# Side-chain requirements of a minibinder against a nuclear transport factor 2 family protein

An arginine on a helix of the target serves two roles, offering a packing surface to a binder tyrosine and a hydrogen bond to the backbone of the binder's last residue. The target is a nuclear transport factor 2 family protein from Streptomycetaceae, and the design is an 87-residue minibinder. Nothing here is measured in a laboratory: structures and outcomes alike are computed.

Target sequence: MSHEQQRSAVEVFQRFLEASVNNDWDAVADSYAEDVVVEIPFAPPGVPVATRGREVLRARFHGAAGIRRFTGSSDVVITRSDDPEVIFAEYQLLGAAVATGKAFASRYVMRLTVRDGLIVHSRDYSNPIATAVALDRVPELLAALTNNQGSQGGQGDQG

Starting design: DIDKVPAASFEKKDPKDGDLKIVYMYRYENKKGEDIVVFKLVYTDGDMKPMKFEKKEDETVKDVIEKALKEVGEDLKDFKFKPIIFI

Backbone model:
């Protein structure tokens, strides 16, 4: 019996969410396989649509800590698939913008594949418009869109 | 100002097929107090390469970026800097 096989996809997600609401970005990063691929299909311009590598994600999570801090979660619904490695998680993260103290709620759908107790692939769906409103970055989003990077989106991670 | 942002991107001005297209940079201080700079290099063919550095106190962020680009045969002057606003 190995430790990797003791954690289901649901258990891995629950630990990921707990780490997120505690702003423990190293614990969040350590939920992922070293060579993970994370996709953000609705990424706005300037945010990468795909990111490979746990250490890239770790650095990104720490960088995001300078912009917003999470305070809790709500509305968690976990849906299993026919593949025990693959689940969908719907959830809301509650937080505040660092610069202003303004409270926000961000809603997500995450499709994740867990293998050997680690996330090896995820698709992170969020609302980039709601994020821009929450963080007072609407003018920056509009500038990025009008500088013609279009609907291709950038490449990046969840906010 | 590149020394003050936790994340940035650099787009190559006129990439050819097979060239480096865009570089993403992320910075953070780890639990040991080390200043960590991580790069994600994205090529025109979709290939992605990570790189990681510890920034020393006598280096600027620009020094680290130039060092990273030199390792892959690139020059920072061929790129446009854009800070990343959304993470």
């Amino acid at each position: 019996m190995s430790h990797e096989q003791q954690r289901s996809a649901v258990e891995v997600f629950q630990r990921f969410l707990e780490a997120s609401v505690n702003n423990d970005w190293d614990a969040v990063a350590d939920s992922y396989a070293e060579d993970v691929v994370v996709e953000i299909p609705f990424a706005p311009p300037g945010v990468p649509v795909a990111t490979r590598g746990r250490e890239v994600l770790r650095a990104r999570f720490h960088g995001a800590a300078g912009i917003r801090r999470f305070t809790g979660s709500s509305d968690v619904v976990i849906t299993r698939s026919d593949d025990p490695e693959v689940i969908f998680a719907e959830y809301q993260l509650l937080g505040a913008a660092v610069a202003t103290g303004k409270a926000f709620a961000s809603r997500y759908v995450m499709r994740l594949t867990v293998r050997d107790g680690l996330i090896v692939h995820s698709r992170d769906y969020s609302n980039p418009i709601a994020t821009a409103v929450a963080l007072d970055r609407v003018p920056e989003l509009l500038a990025a869109l009008t500088n013609n990077q279009g609907s291709q989106g950038g490449q990046g991670d969840q906010g | 100002d590149i020394d003050k942002v936790p994340a940035a991107s650099f787009e190559k001005k006129d990439p050819k097929d097979g060239d480096l297209k865009i570089v993403y940079m992320y910075r953070y201080e780890n639990k040991k107090g080390e200043d960590i700079v991580v790069f994600k290099l994205v090529y025109t063919d979709g290939d992605m390469k990570p790189m990681k550095f510890e920034k020393k106190e006598d280096e600027t962020v620009k020094d680290v970026i130039e060092k990273a680009l030199k390792e892959v045969g690139e020059d920072l002057k061929d790129f446009k800097f854009k800070p990343i606003i959304f993470i």

That arginine is Arg60. Binder Tyr26, Tyr28 and Val38 cover its helix, Lys40 reaches a target strand, and the C-terminal tail extends to target Ala132, Arg137, Glu140 and Leu141. Each trial mutates the best design so far, called the template.

## 1. F86N

The F86N variant is predicted to keep roughly the affinity of the template. In the binder's tail, Phe86 rests against target Ala132 and Leu141, whereas asparagine only grazes Ile67 and Arg137. The binder shifts and brings its Met48 onto target Arg52, which may offset the lost hydrophobic packing. Phe86 is retained.

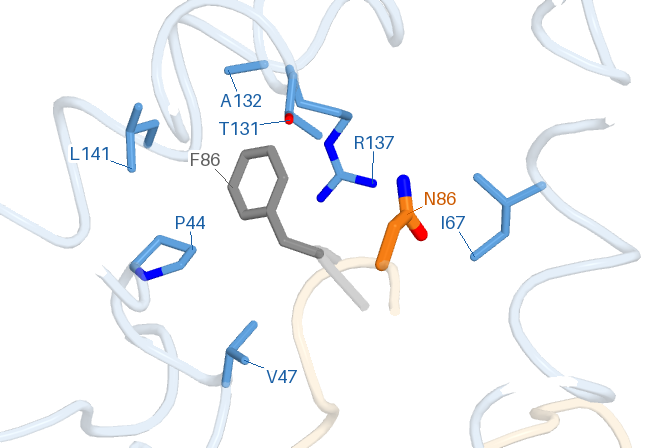
F86N, with the old side chain in gray, the new one in orange, and target residues including Ile67, Ala132, Arg137 and Leu141 in blue. In every panel, a dashed line is a polar contact in that particular model; a bond that most other predictions lack is treated as absent in the text.

## 2. I85L

If I85L is made, predicted binding goes up. Tail residue Ile85 lies against target Arg137 and Glu140, while leucine, in a shifted pose, keeps only Glu140. The contacts do not explain the gain, although moving the side-chain branch away from the backbone may help the tail settle. This variant becomes the template.

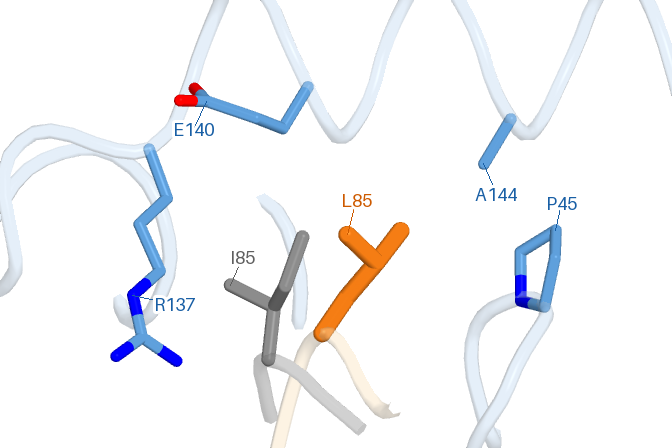
I85L beside target Pro45, Arg137, Glu140 and Ala144.

## 3. V38E

Modelled binding by the V38E variant trails that of the template. Val38, on the binder's third strand, covers target Val56 and Ala59, and with glutamate the binder cannot be placed reliably. Burying a charge against these nonpolar side chains is probably costly, and the mutation is dropped.

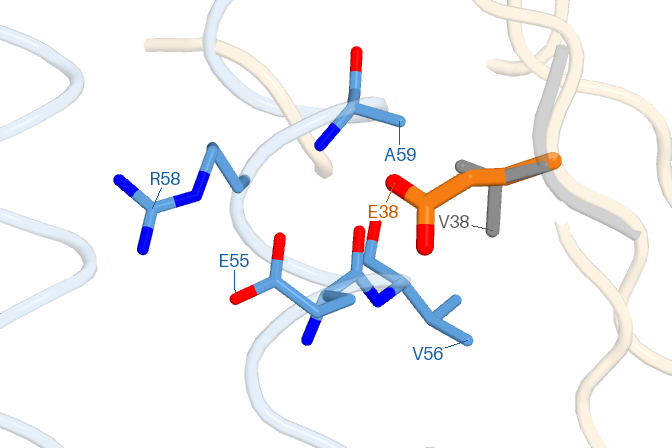
V38E laid onto the template's pose, near target Glu55, Val56, Arg58 and Ala59.

## 4. P50L

The P50L variant is expected to lose affinity. Pro50, on the binder's fourth strand, just brushes target Val56; leucine finds no lasting partner, and the binder docks differently. With so little contact at stake, proline may matter for the way it constrains the backbone. The template stands.

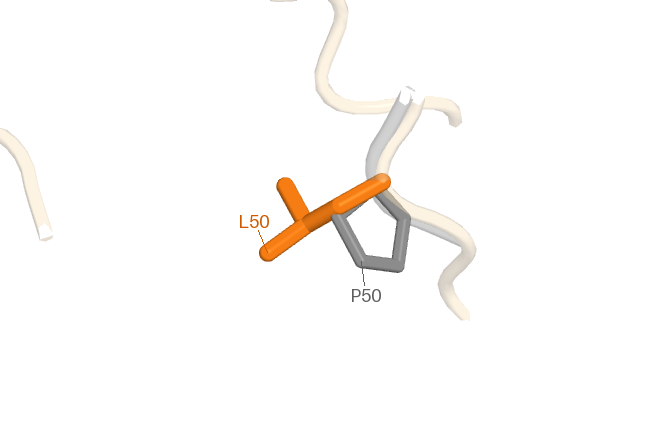
P50L with the old binder laid onto the new pose and no target residue close enough to draw.

## 5. V38L, M48E and L85V

When V38L, M48E and L85V are made together, predicted binding falls sharply. In the template these positions meet target Val56 and Ala59, Ala50, and Glu140, respectively, but the variant has no dependable pose. Crowding at 38, charge at 48 or shorter reach at 85 could each contribute. None is carried forward.

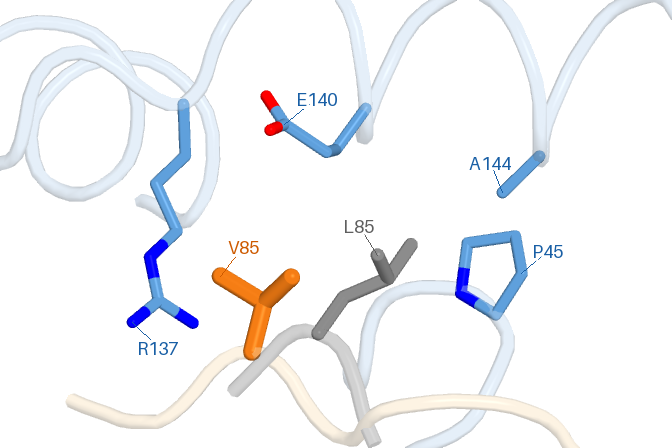
L85V near target Pro45, Arg137, Glu140 and Ala144.

## 6. R27Q

Computed binding by the R27Q variant is weaker than the template's. Arg27, on the binder's second strand, makes only glancing contact with target Ala59, yet glutamine leaves the binder's placement uncertain. So light a contact does not account for the loss. Arginine stays.

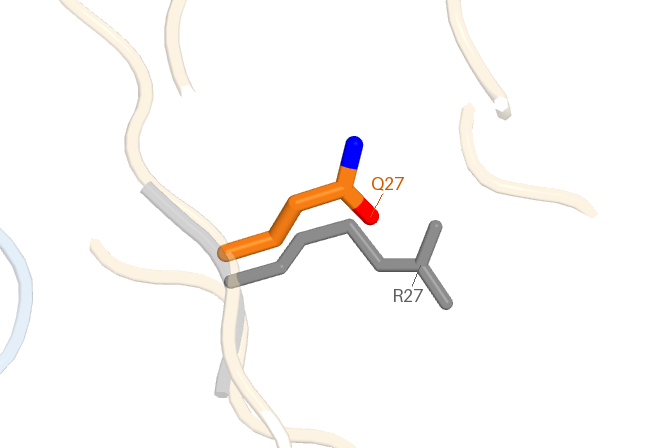
R27Q, with no target residue within drawing distance.

## 7. P6F, Y24H and Y26S

The variant carrying P6F, Y24H and Y26S is predicted to lose much of its affinity. Binder loop residue Pro6 skims target Gly63, while on the second strand Tyr24 covers target Pro48 and Tyr26 spans Val56, Ala59 and Arg60. No convincing complex emerges after mutation. Losing broad aromatic surfaces is a plausible cause, but the three effects cannot be separated, and the set is discarded.

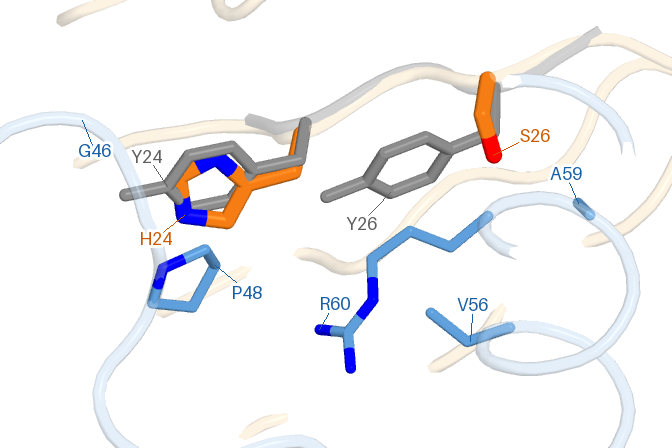
Y26S and Y24H laid onto the template's pose, near target Pro48, Val56, Ala59 and Arg60.

## 8. P50V

With P50V, modelled binding drops steeply. Proline's light touch on target Val56 gives way to an unresolved binding mode. Valine usually suits strands, so its failure alongside leucine suggests that this part of the binder depends on proline's particular geometry. Pro50 remains.

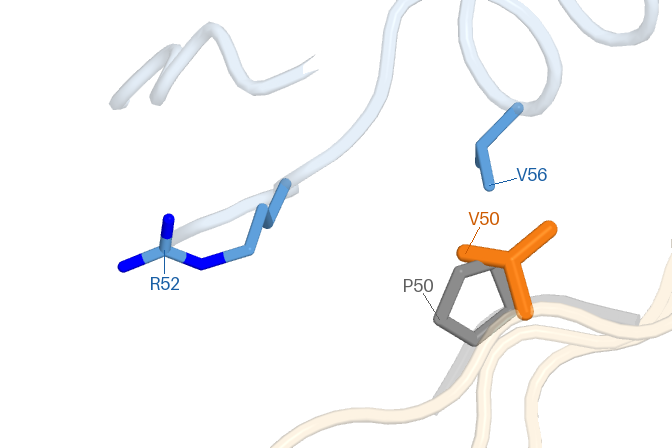
P50V beside target Arg52 and Val56.

## 9. I87L

Predicted binding by the I87L variant resembles that of the template. At the binder's C-terminus, both isomers nestle against target Gly63, Ala64 and Ile67. This patch appears to accept aliphatic bulk with either branching pattern. The template keeps Ile87.

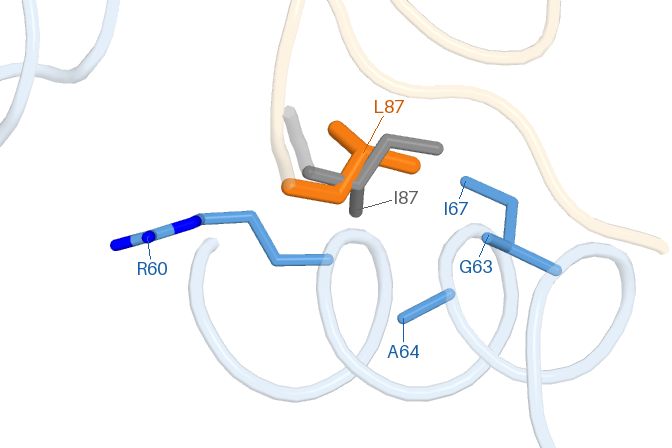
I87L among target Arg60, Gly63, Ala64 and Ile67.

## 10. I2S

The I2S variant is expected to bind less tightly. Neither residue at this N-terminal loop position holds a consistent contact with the target, yet the binder adopts another pose. The contacts offer no explanation, though an effect on the binder's own structure is possible. Ile2 is kept.

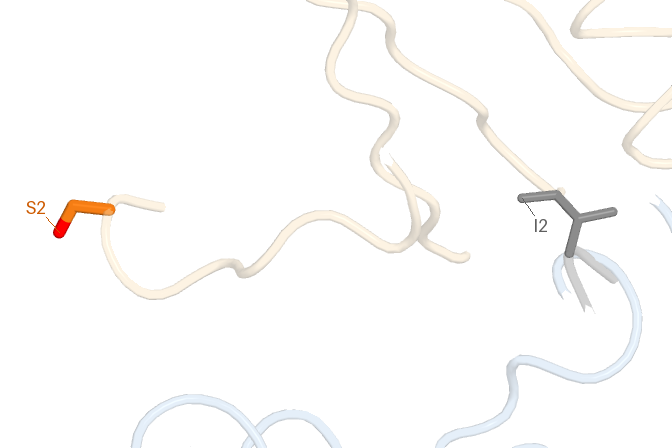
I2S with the old binder laid onto the new pose and no target residue near enough to show.

## 11. M48W

If M48W is introduced, computed binding goes down. Met48, on the binder's fourth strand, leans on target Ala50, whereas the tryptophan variant has no well-defined placement. A large, rigid indole may not fit where flexible methionine does. The template is unchanged.

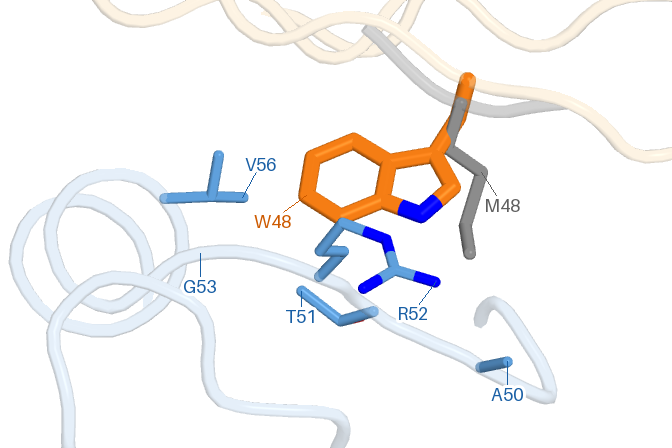
M48W laid onto the template's pose, near target Ala50, Thr51 and Arg52.

## 12. Y26E, R27N and L85E

Modelled binding with Y26E, R27N and L85E falls far short of the template's. The variant cannot be docked with any certainty. One glutamate replaces the ring covering target Val56, Ala59 and Arg60, another replaces the leucine beside target Glu140, and asparagine removes an arginine that hardly reaches Ala59. Lost packing and charge repulsion are both plausible, though neither is isolated. All three mutations are rejected.

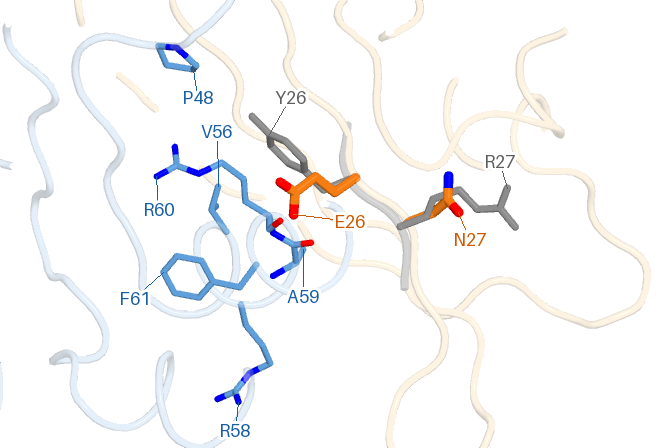
Y26E and R27N laid onto the template's pose, near target Val56, Ala59 and Arg60.

## 13. K40N

The K40N variant is predicted to gain a great deal of affinity. Lys40, on the binder's third strand, hydrogen-bonds to target Thr51 and the Ala50 backbone, and lies against Thr51 and Val56. Asparagine keeps only the backbone bond and the Thr51 packing.

The pose shifts, however. Binder Met48 gains a backbone hydrogen bond to target Arg52, and binder Pro50 settles on target Arg52 and Gly53, while binder Lys31 leaves target Asp26. The shorter, neutral amide probably lets the binder's sheet sit closer to the target strand. This variant becomes the template.

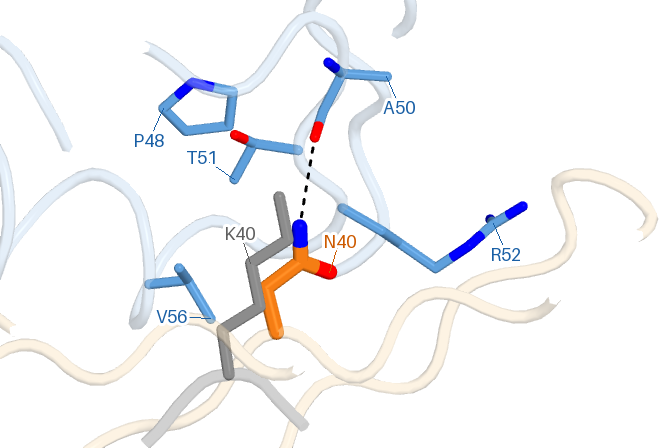
K40N beside target Ala50, Thr51, Arg52 and Val56.

## 14. Y28G, P50N and F86D

When Y28G, P50N and F86D are combined, predicted binding declines greatly. Glycine gives up the hold of binder Tyr28 on target Arg58, Ala59 and His62. Binder Phe86, now lying across target Arg60, Gly63, Ala64 and Ile67, becomes an aspartate that meets only Ile67. Binder Asn50 trades proline's contacts for a hydrogen bond to the target Arg52 backbone and packing against Val56.

Elsewhere, binder Asn40 loses its bond to target Ala50, and binder Lys52 its salt bridge with target Glu55. The losses apparently outweigh the new bond, though no single mutation can be blamed. The template stands.

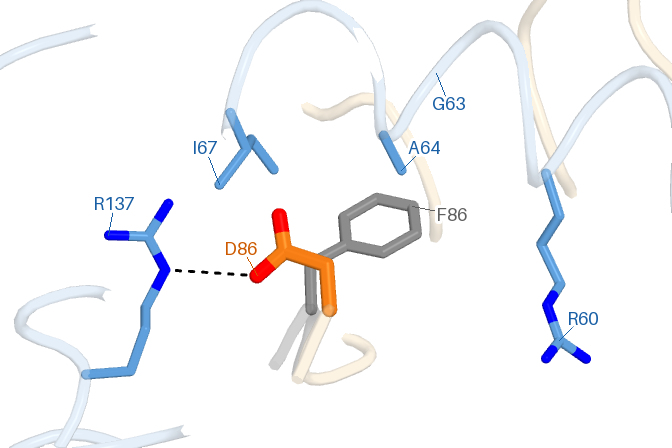
F86D near target Arg60, Gly63, Ala64, Ile67 and Arg137.

## 15. V38A, M48L and I84M

Computed binding with V38A, M48L and I84M surpasses that of the template. Binder Ala38 keeps target Val56 but releases Ala59. Binder Leu48 loses target Val37 while preserving the packing along Ala50, Thr51 and Arg52 and the backbone bond to Arg52. In the tail, Met84 remains peripheral, grazing target Gly46 and now Pro48.

As the pose shifts, binder Phe86 gains target Pro44, Ala132 and Arg137, while binder Pro50 leaves target Gly53 and binder Leu85 loses its packing and backbone bond with target Gly46. More compact side chains on the sheet may permit this rearrangement, but the credit belongs to the set, and all three are kept.

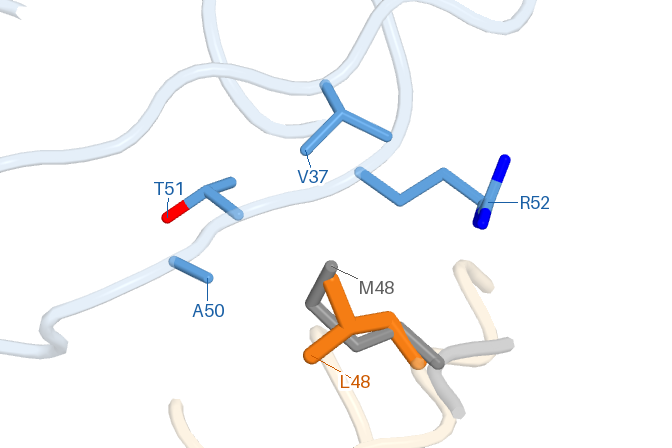
M48L beside target Val37, Ala50, Thr51 and Arg52.

## What the target wants from a binder

The best design carries V38A, K40N, M48L, I84M and I85L. It is predicted to bind far better than the starting design, through a confidently modelled interface.

Final design: DIDKVPAASFEKKDPKDGDLKIVYMYRYENKKGEDIVAFNLVYTDGDLKPMKFEKKEDETVKDVIEKALKEVGEDLKDFKFKPMLFI

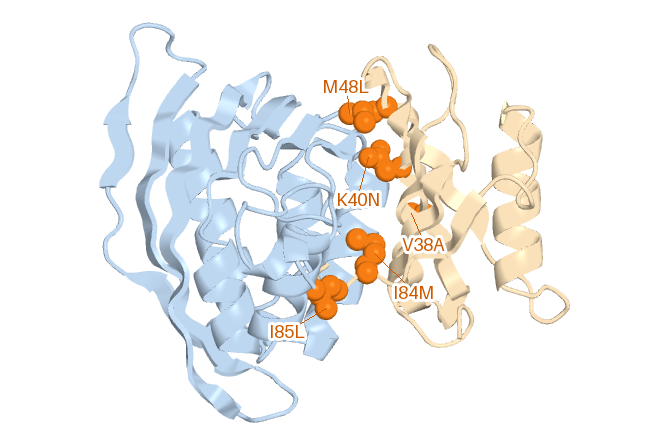
The final complex, with the target in pale blue, the binder in pale orange and side chains that differ from the start as orange spheres.

The predictions favor an aromatic face on the binder's sheet, with Tyr24 on target Pro48 and Tyr26 and Tyr28 along the target helix from Val56 to His62, although these rings are only replaced in combined mutations. Beside them, binder position 38 suits a small nonpolar residue against target Val56. The clearest single gain comes from asparagine at binder position 40, which in the final complex hydrogen-bonds to the backbone of target Ala50 and Arg52. Leucine or methionine at 48 and proline at 50 complete the binder's grip on that strand.

In the tail, the predictions favor leucine at 85 against target Glu140 and accept either isoleucine or leucine at 87. Binder Phe86 ends up among target Pro44, Val47, Thr131, Ala132, Arg137 and Leu141, though asparagine is tolerated there in the starting design. Binder Lys31 and Lys52 add salt bridges to target Asp26 and Glu55, respectively.

The predictions disfavor acidic residues at the packing positions, stripping away the tyrosines, tryptophan at 48, and leucine or valine in place of Pro50. They also favor retaining binder Ile2 and Arg27, even though these residues have little or no contact with the target.